Designing a minibinder against a phosphate ABC transporter substrate-binding protein

The starting design is an 80-residue minibinder made of two helices joined by a loop. Its target is a phosphate ABC transporter substrate-binding protein from Bacteroidota. Every structure and binding outcome here is computed, not measured.

Target sequence: MKKISTLFVFLLISVLLTSFNRETAAGESITIIVNKENPVANLAPGEVKLYYLRKIKKRWPGINKNIRPAGRKSKCAEQDAFYAQVLGMTADEVEQYFAARQLQNAERPYDKFLSDGDIIRFVEEEPGAIAYVNARSLTEEAKKKVKVVLIW

Starting design: HEELDRIAREYFRNLRQYLELHRRLQALFRRVEQRDGSSDEEDDEVFRERAELFAQMRELLAAMIAAAIRYLAVEAALNQ

Modelled complex:
Amino acid sequence: MKKISTLFVFLLISVLLTSFNRETAAGESITIIVNKENPVANLAPGEVKLYYLRKIKKRWPGINKNIRPAGRKSKCAEQDAFYAQVLGMTADEVEQYFAARQLQNAERPYDKFLSDGDIIRFVEEEPGAIAYVNARSLTEEAKKKVKVVLIW
Amino acid sequence: HEELDRIAREYFRNLRQYLELHRRLQALFRRVEQRDGSSDEEDDEVFRERAELFAQMRELLAAMIAAAIRYLAVEAALNQ
């Protein structure tokens, strides 16, 4: 008997449909976090891109706070992974995008931080924050302070 | 046998609908990415459409998981 169990197929498909969390580089896993007061539970990668590119509504529905994207200040594994996986852009393309956009719309880049620890502190304190961090940075104590968003 | 086939057909029907909604969601965000500016009213419509699509996708996913669980239960009963 060589047929694949229908249960195995159901479980595999269900896992794939509910997970963004696949690692894409040697041990790197990027997780999206928001403030605990933010009612959002799920985001698509495409809409996270729109928030970071400043292409969509400046305020969260439900909490009436400005959307405050945050990320890493300097090139690092986390930034590279987020740019590739979520934005589909290189760091140079991101820089060029905001340079051109500032001339047209006076839009500023997202807030930048030296570490995932600084990002977690920012997200805990800022109701409108959205950020990426390495999954390894989300200790059990950190998970009490911020909310992990499921990416569909 | 007949019961297992019926549950499997229900699962895959819901899967097809889920994949179509996922395609529509991605198309929505591509349209927003290509805009040359926006208003609060335009963004409110995007968030309303997003909310409808996510709600429908959540329902379909729940139905798929429920069908998979029912399939397991019927299969186990048949195998004793």

Near the binder's loop, F29, V32 and E33 of helix 1 lie along the target between A44 and I56. From helix 2, binder F47 rests against target Y51, I56 and P61, and binder R50 pairs with target E47. Further along, binder F54, M57 and R58 gather around the target's last residue, W152. Toward the binder's ends, Y11, F12, L15, Y18, Y71 and L72 meet the target's hydrophobic N-terminal stretch.

All changes are in the binder. Each mutant is made from, and compared with, the baseline: the best design so far, initially the starting design.

1. A68E puts an acid on helix 2, where the alanine only grazes target F10. The mutant ranks about the same, and the baseline stays. The glutamate brushes target V9 and F10, probably too lightly for a charge beside these hydrophobic residues to matter.

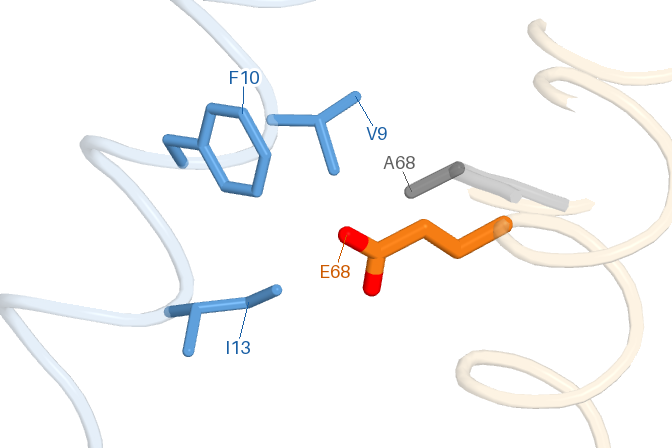
A68E beside target V9, F10 and I13, with the old side chain gray, the new one orange and target residues blue. Here and below, any dashes link polar atoms that lie close in one sampled model; some don't hold up in repeat predictions, and the text doesn't count them.

2. Y11W replaces a helix 1 tyrosine that leans on target F10 and hydrogen-bonds to its backbone and to target S14. Predicted binding is essentially unchanged, so the tyrosine stays. Tryptophan loses those bonds and lies against target L12 and I13, perhaps trading polar contacts for hydrophobic ones of similar worth.

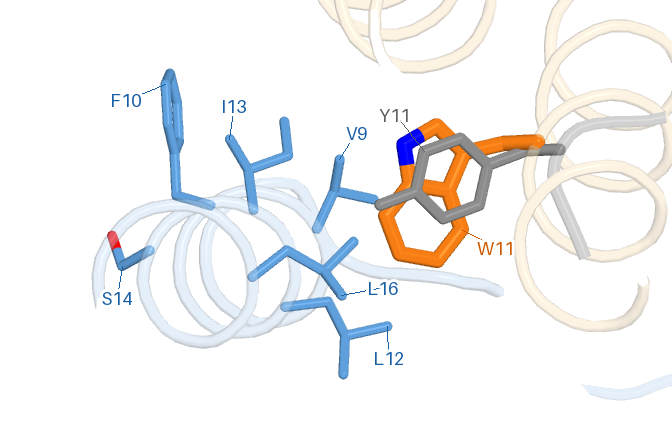
Y11W with target F10, L12, I13 and S14.

3. E33K+S38A alters the end of helix 1 and the loop. Binder E33 touches target K49 and L50, forms a salt bridge with K49, and hydrogen-bonds through its backbone to target K55, which binder S38 skims. The mutant ranks far worse and is dropped. It cannot be placed reliably on the target, so its contacts are unknown. Repulsion between the new lysine and target K49 and K55 is plausible, although the two changes are not separated.

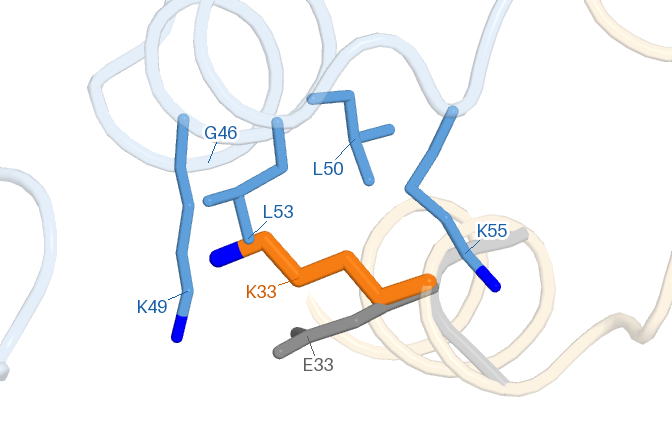
E33K laid onto the earlier design's pose, near target K49, L50, L53 and K55.

4. R50A shortens a helix 2 arginine that lies against target E47, makes a salt bridge with it and hydrogen-bonds to the backbone of target N42. The change is predicted to impair binding severely and is not kept. No dependable arrangement of the complex emerges. Alanine offers neither charge nor a side-chain hydrogen-bond donor, so the binder has probably lost a polar anchor.

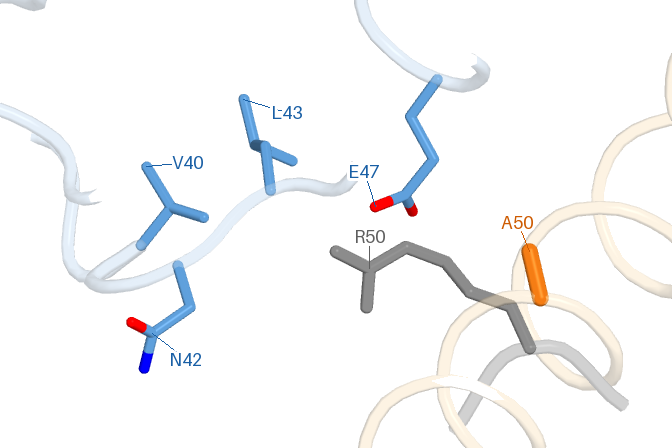
R50A with target V40, N42, L43 and E47.

5. E33M substitutes methionine for the glutamate that bridges to target K49 and touches target L50. The modelled interaction gets stronger, and this mutant becomes the baseline. M33 settles against target L50, L53 and K55 and keeps its backbone bond to K55. Elsewhere, binder R35 gains a hydrogen bond to the K55 backbone and binder D40 reaches target K58, while binder F54 leaves target A44. A flexible hydrophobic side chain seems to suit the leucines and the lysine's carbon stem. The salt bridge appears dispensable, so its loss alone is unlikely to explain mutant 3.

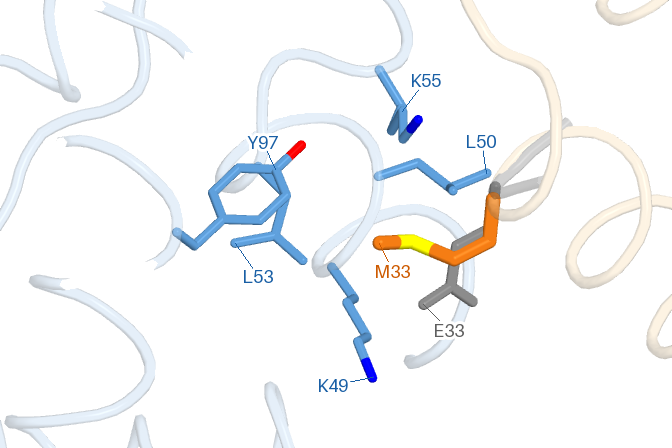
E33M among target K49, L50, L53, K55 and Y97.

6. H22K changes a helix 1 histidine that has no lasting contact with the target. The ranking hardly moves, and the E33M baseline stands. Lysine just reaches target L17, which offers no partner for its charge.

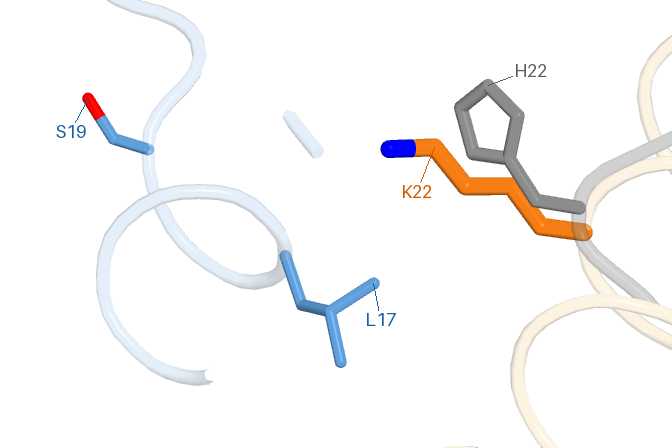
H22K near target L17 and S19.

7. D40Q neutralizes an aspartate early in helix 2 that rests against target K58. The mutant is predicted to bind about as well and is set aside. Glutamine touches target K58 and R59 and hydrogen-bonds to the R59 backbone. Binder S38 also meets target K57, and binder R58 bonds to target N42. These additions may merely offset the loss of a negative charge beside a basic loop.

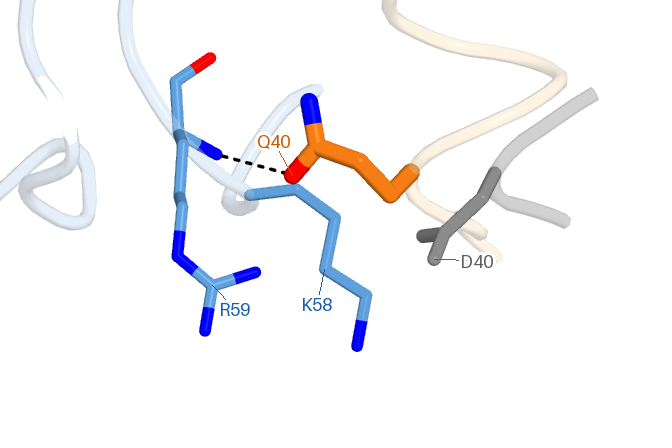
D40Q beside target K58 and R59.

8. F29A removes a helix 1 ring that covers target A44, G46, E47 and L50. This mutant ranks lower, so phenylalanine stays. Alanine reaches only G46, and binder D40 loses target K58. New contacts from binder H22, L25 and M33, to target W152, A44 and K49 respectively, do not make up the difference. The target's small alanine and glycine probably leave a hollow that takes a large side chain to fill.

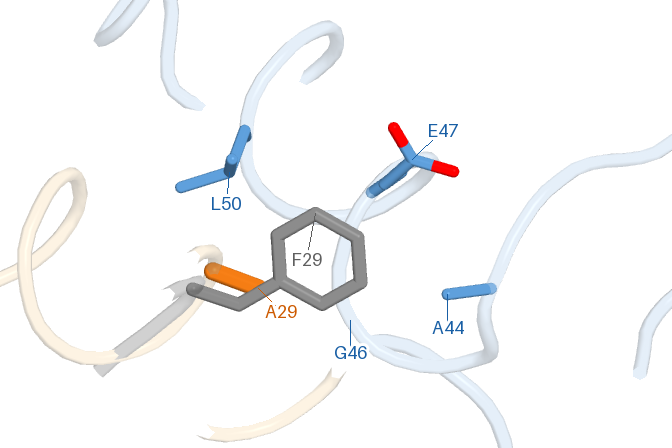
F29A facing target A44, G46, E47 and L50.

9. F12H+V32L changes two helix 1 residues. In the current baseline, F12 contacts target F8, and V32 sits against target L50 and I56. Predicted binding is much worse, and both changes are discarded. Histidine finds no stable partner, leucine keeps L50 but loses I56, and binder D40 parts from target K58. The cause could be lost hydrophobic contact at position 12, a poorer fit at 32, or both.

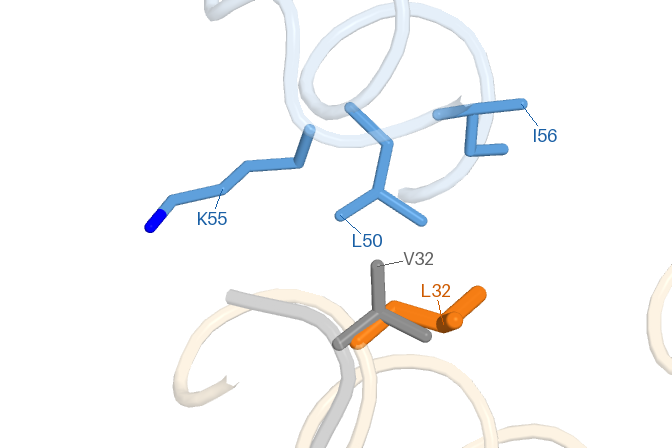
V32L with target L50, K55 and I56.

10. H1Y+D43E alters the binder's first residue, which has no regular target partner, and a helix 2 aspartate that touches target I56. The pair ranks level with the baseline and is not adopted. Y1 stays free. The longer E43 contacts target I56 and K58 and hydrogen-bonds to the backbone of target K57 and K58. Binder V46 gains I56, but binder R35 loses its bond to the target K55 backbone, so gains and losses may cancel.

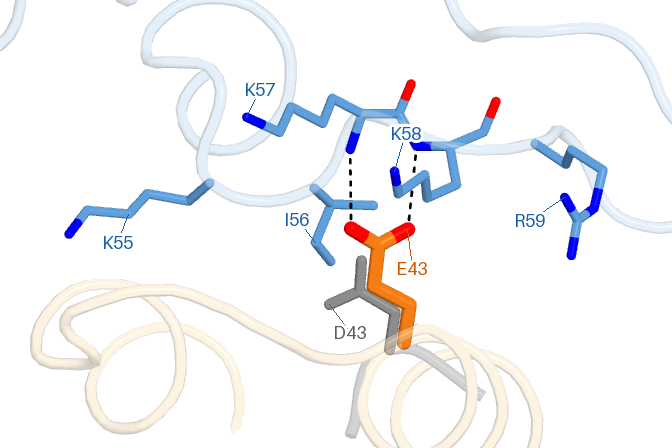
D43E along target K55, I56, K57, K58 and R59.

11. A8V+R50Y replaces a helix 1 alanine in faint contact with target I4, along with the arginine that engages target N42 and E47. The mutant ranks far lower and is rejected. Its placement is too uncertain to read contacts from. Tyrosine has bulk but cannot form the salt bridge. Given R50A, losing the arginine is the likely cause, though A8V may contribute.

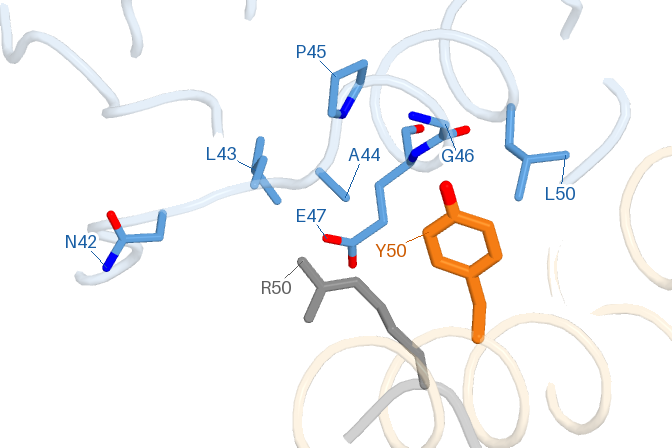
R50Y near target N42, L43, A44 and E47.

12. L15I swaps a helix 1 leucine, which no longer holds a steady target contact in this baseline, for its isomer. The modelled interaction is about as strong as before, and leucine is retained. Isoleucine also stays off the target, which probably explains why the branching matters little.

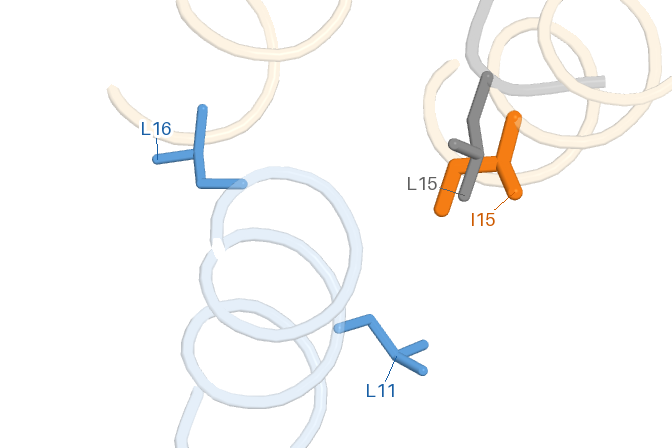
L15I with target L11 and L16.

13. F29D puts an acid in place of the ring spanning target A44, G46, E47 and L50. The modelled interaction gets much weaker, and the baseline holds. Aspartate touches only G46 and L50. Binder F54 regains A44, but both it and binder R50 lose their contacts with target N42. The penalty exceeds that of alanine, plausibly because losing the ring is compounded by placing a negative charge near target E47.

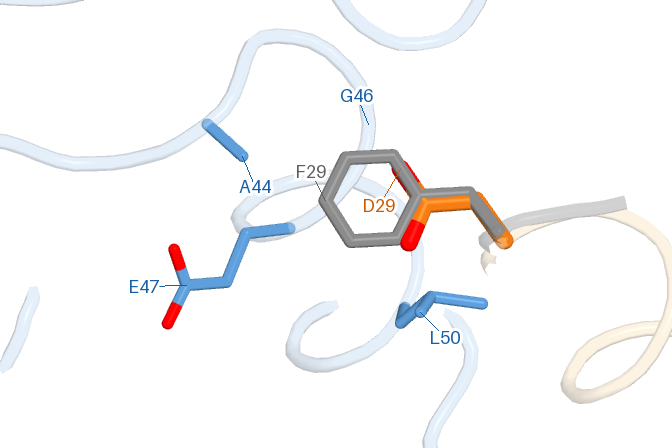
F29D facing target A44, G46, E47 and L50.

14. L72M changes a leucine late in helix 2 that now lacks any consistent target contact. There is no real shift in rank, and the change is left behind. Methionine finds no partner either, suggesting that this position lies outside the working interface.

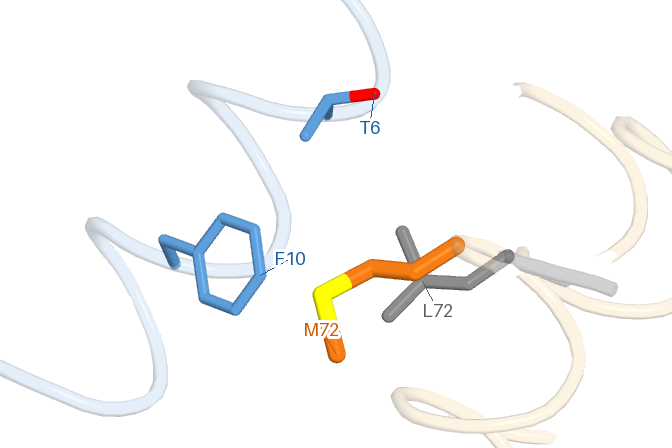
L72M with target T6 and F10.

15. H1W+Y11I replaces the unengaged first residue and the tyrosine that now rests on target L12. The mutant is predicted to bind much like the baseline, which stays. W1 meets target M1, and I11 grazes target V9. Binder F54 and L61 pick up target A44 and L16 respectively, while binder D40 loses target K58. Rearranging contacts along the target's N-terminal stretch seems to bring little net benefit.

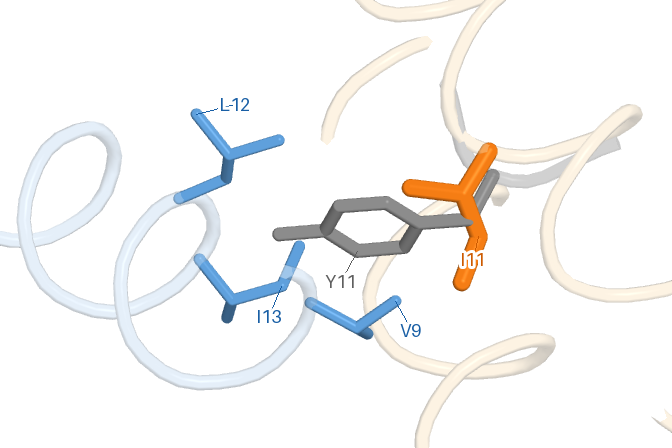
Y11I beside target V9, L12 and I13.

16. L72M+E75M places two methionines near the end of helix 2, where L72 has no steady partner and E75 skims target T6. The ranking is practically unchanged, so neither is kept. Both methionines fail to hold a target contact, and the extra hydrophobic surface apparently goes unused.

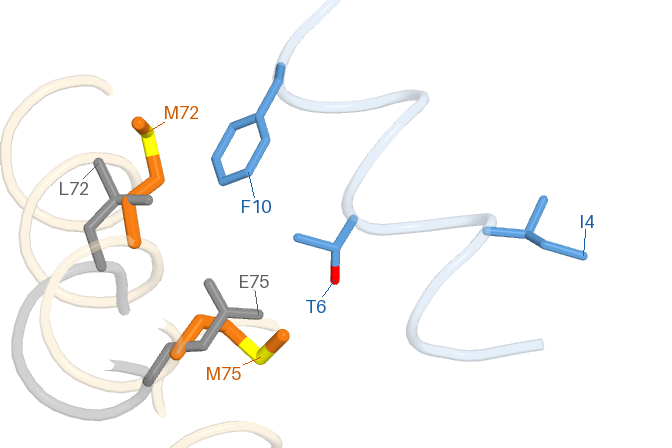
L72M+E75M with target I4, T6 and F10.

17. Y11Q exchanges the ring lying on target L12 for a polar amide. Predicted binding holds steady, as does the baseline. Glutamine contacts target F8 instead. With tryptophan, isoleucine and glutamine all tolerated and finding different partners, position 11 appears to have no well-defined pocket.

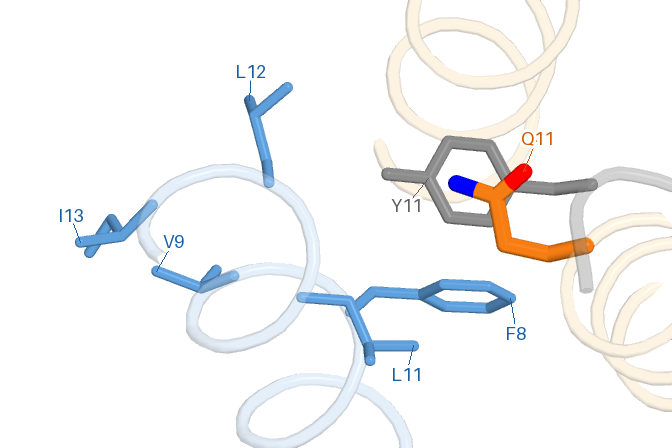
Y11Q near target F8, V9, L12 and I13.

18. Y18W enlarges a helix 1 aromatic residue that, in this baseline, only brushes target W152. The change is predicted to improve binding, making Y18W+E33M the baseline. W18 now rests against W152, and binder H22 gains a hydrogen bond to that residue's backbone, although binder D40 loses target K58. The broader indole ring probably closes a gap that tyrosine leaves beside the target's tryptophan.

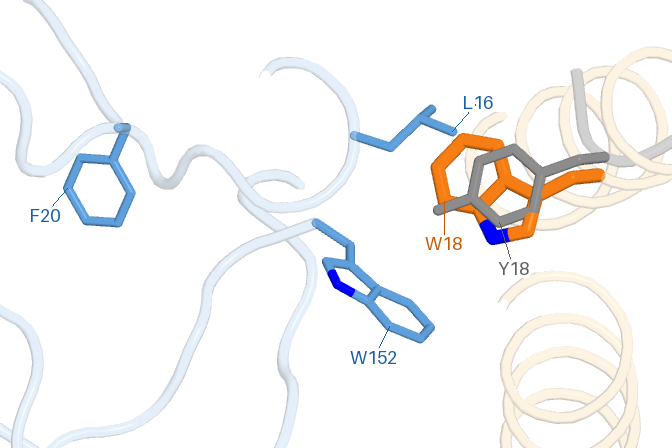
Y18W with target L16, F20 and W152.

19. L19R+Y71T changes a helix 1 leucine without a persistent target contact and a helix 2 tyrosine that lightly touches target T6. The mutant ranks higher, and both changes join the baseline. Neither new residue holds on to the target, but binder L61 gains contact with target W152. The contacts at the changed positions do not explain the gain. An indirect effect is possible, and neither change can be credited alone.

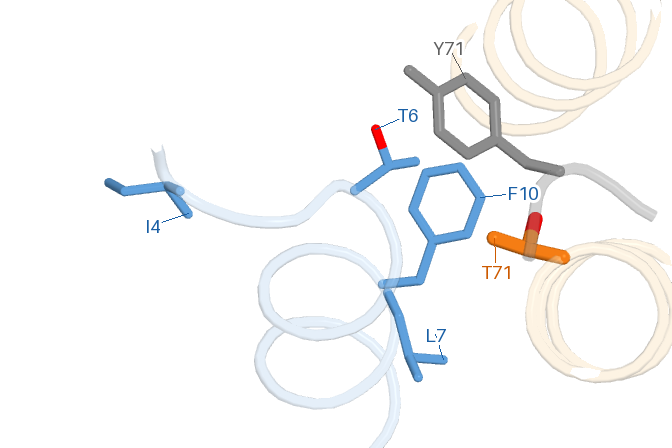
Y71T with target I4, T6, L7 and F10.

The best design overall is Y18W+L19R+E33M+Y71T. It ranks far better than the starting design, and its interface is predicted with confidence.

Final design: HEELDRIAREYFRNLRQWRELHRRLQALFRRVMQRDGSSDEEDDEVFRERAELFAQMRELLAAMIAAAIRTLAVEAALNQ

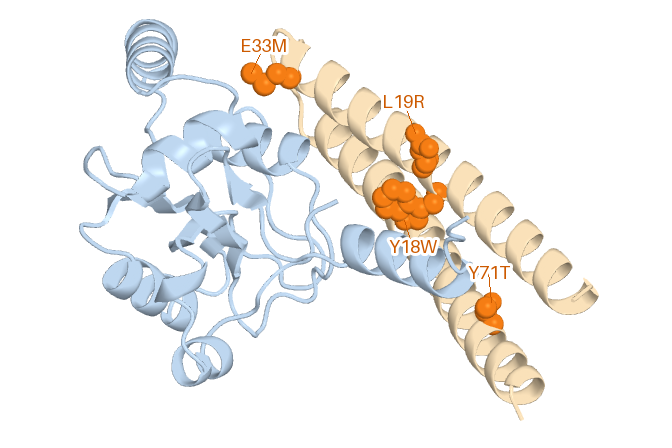
The whole final complex, with the target pale blue, the binder pale orange and the side chains that differ from the start as orange spheres.

The predictions favor a binder that grips the target from N42 to P61 while enclosing W152. The clearest preferences are at binder positions 50 and 29: an arginine to pair with target E47 and the N42 backbone, and a large hydrophobic ring to cover target A44, G46, E47 and L50. At binder position 33, methionine against target L50, L53 and K55 is preferred to a salt-bridging glutamate. At position 18, tryptophan is preferred to tyrosine, joining binder H22, F54, M57, R58 and L61 around target W152.

In the final model, binder V32 and F47 also supply hydrophobic contact around target I56, and the acidic binder residues D43 and D44 meet target K58, though none of these positions is tested alone. Binder R19 and T71 are favored as a pair, for reasons that remain unclear.

The predictions argue against replacing binder R50 and against a small or acidic residue at 29. The combinations E33K+S38A and F12H+V32L also fare poorly. Little is predicted to come from extra hydrogen bonds to the target's K57 to R59 backbone, or from most changes facing its N-terminal stretch.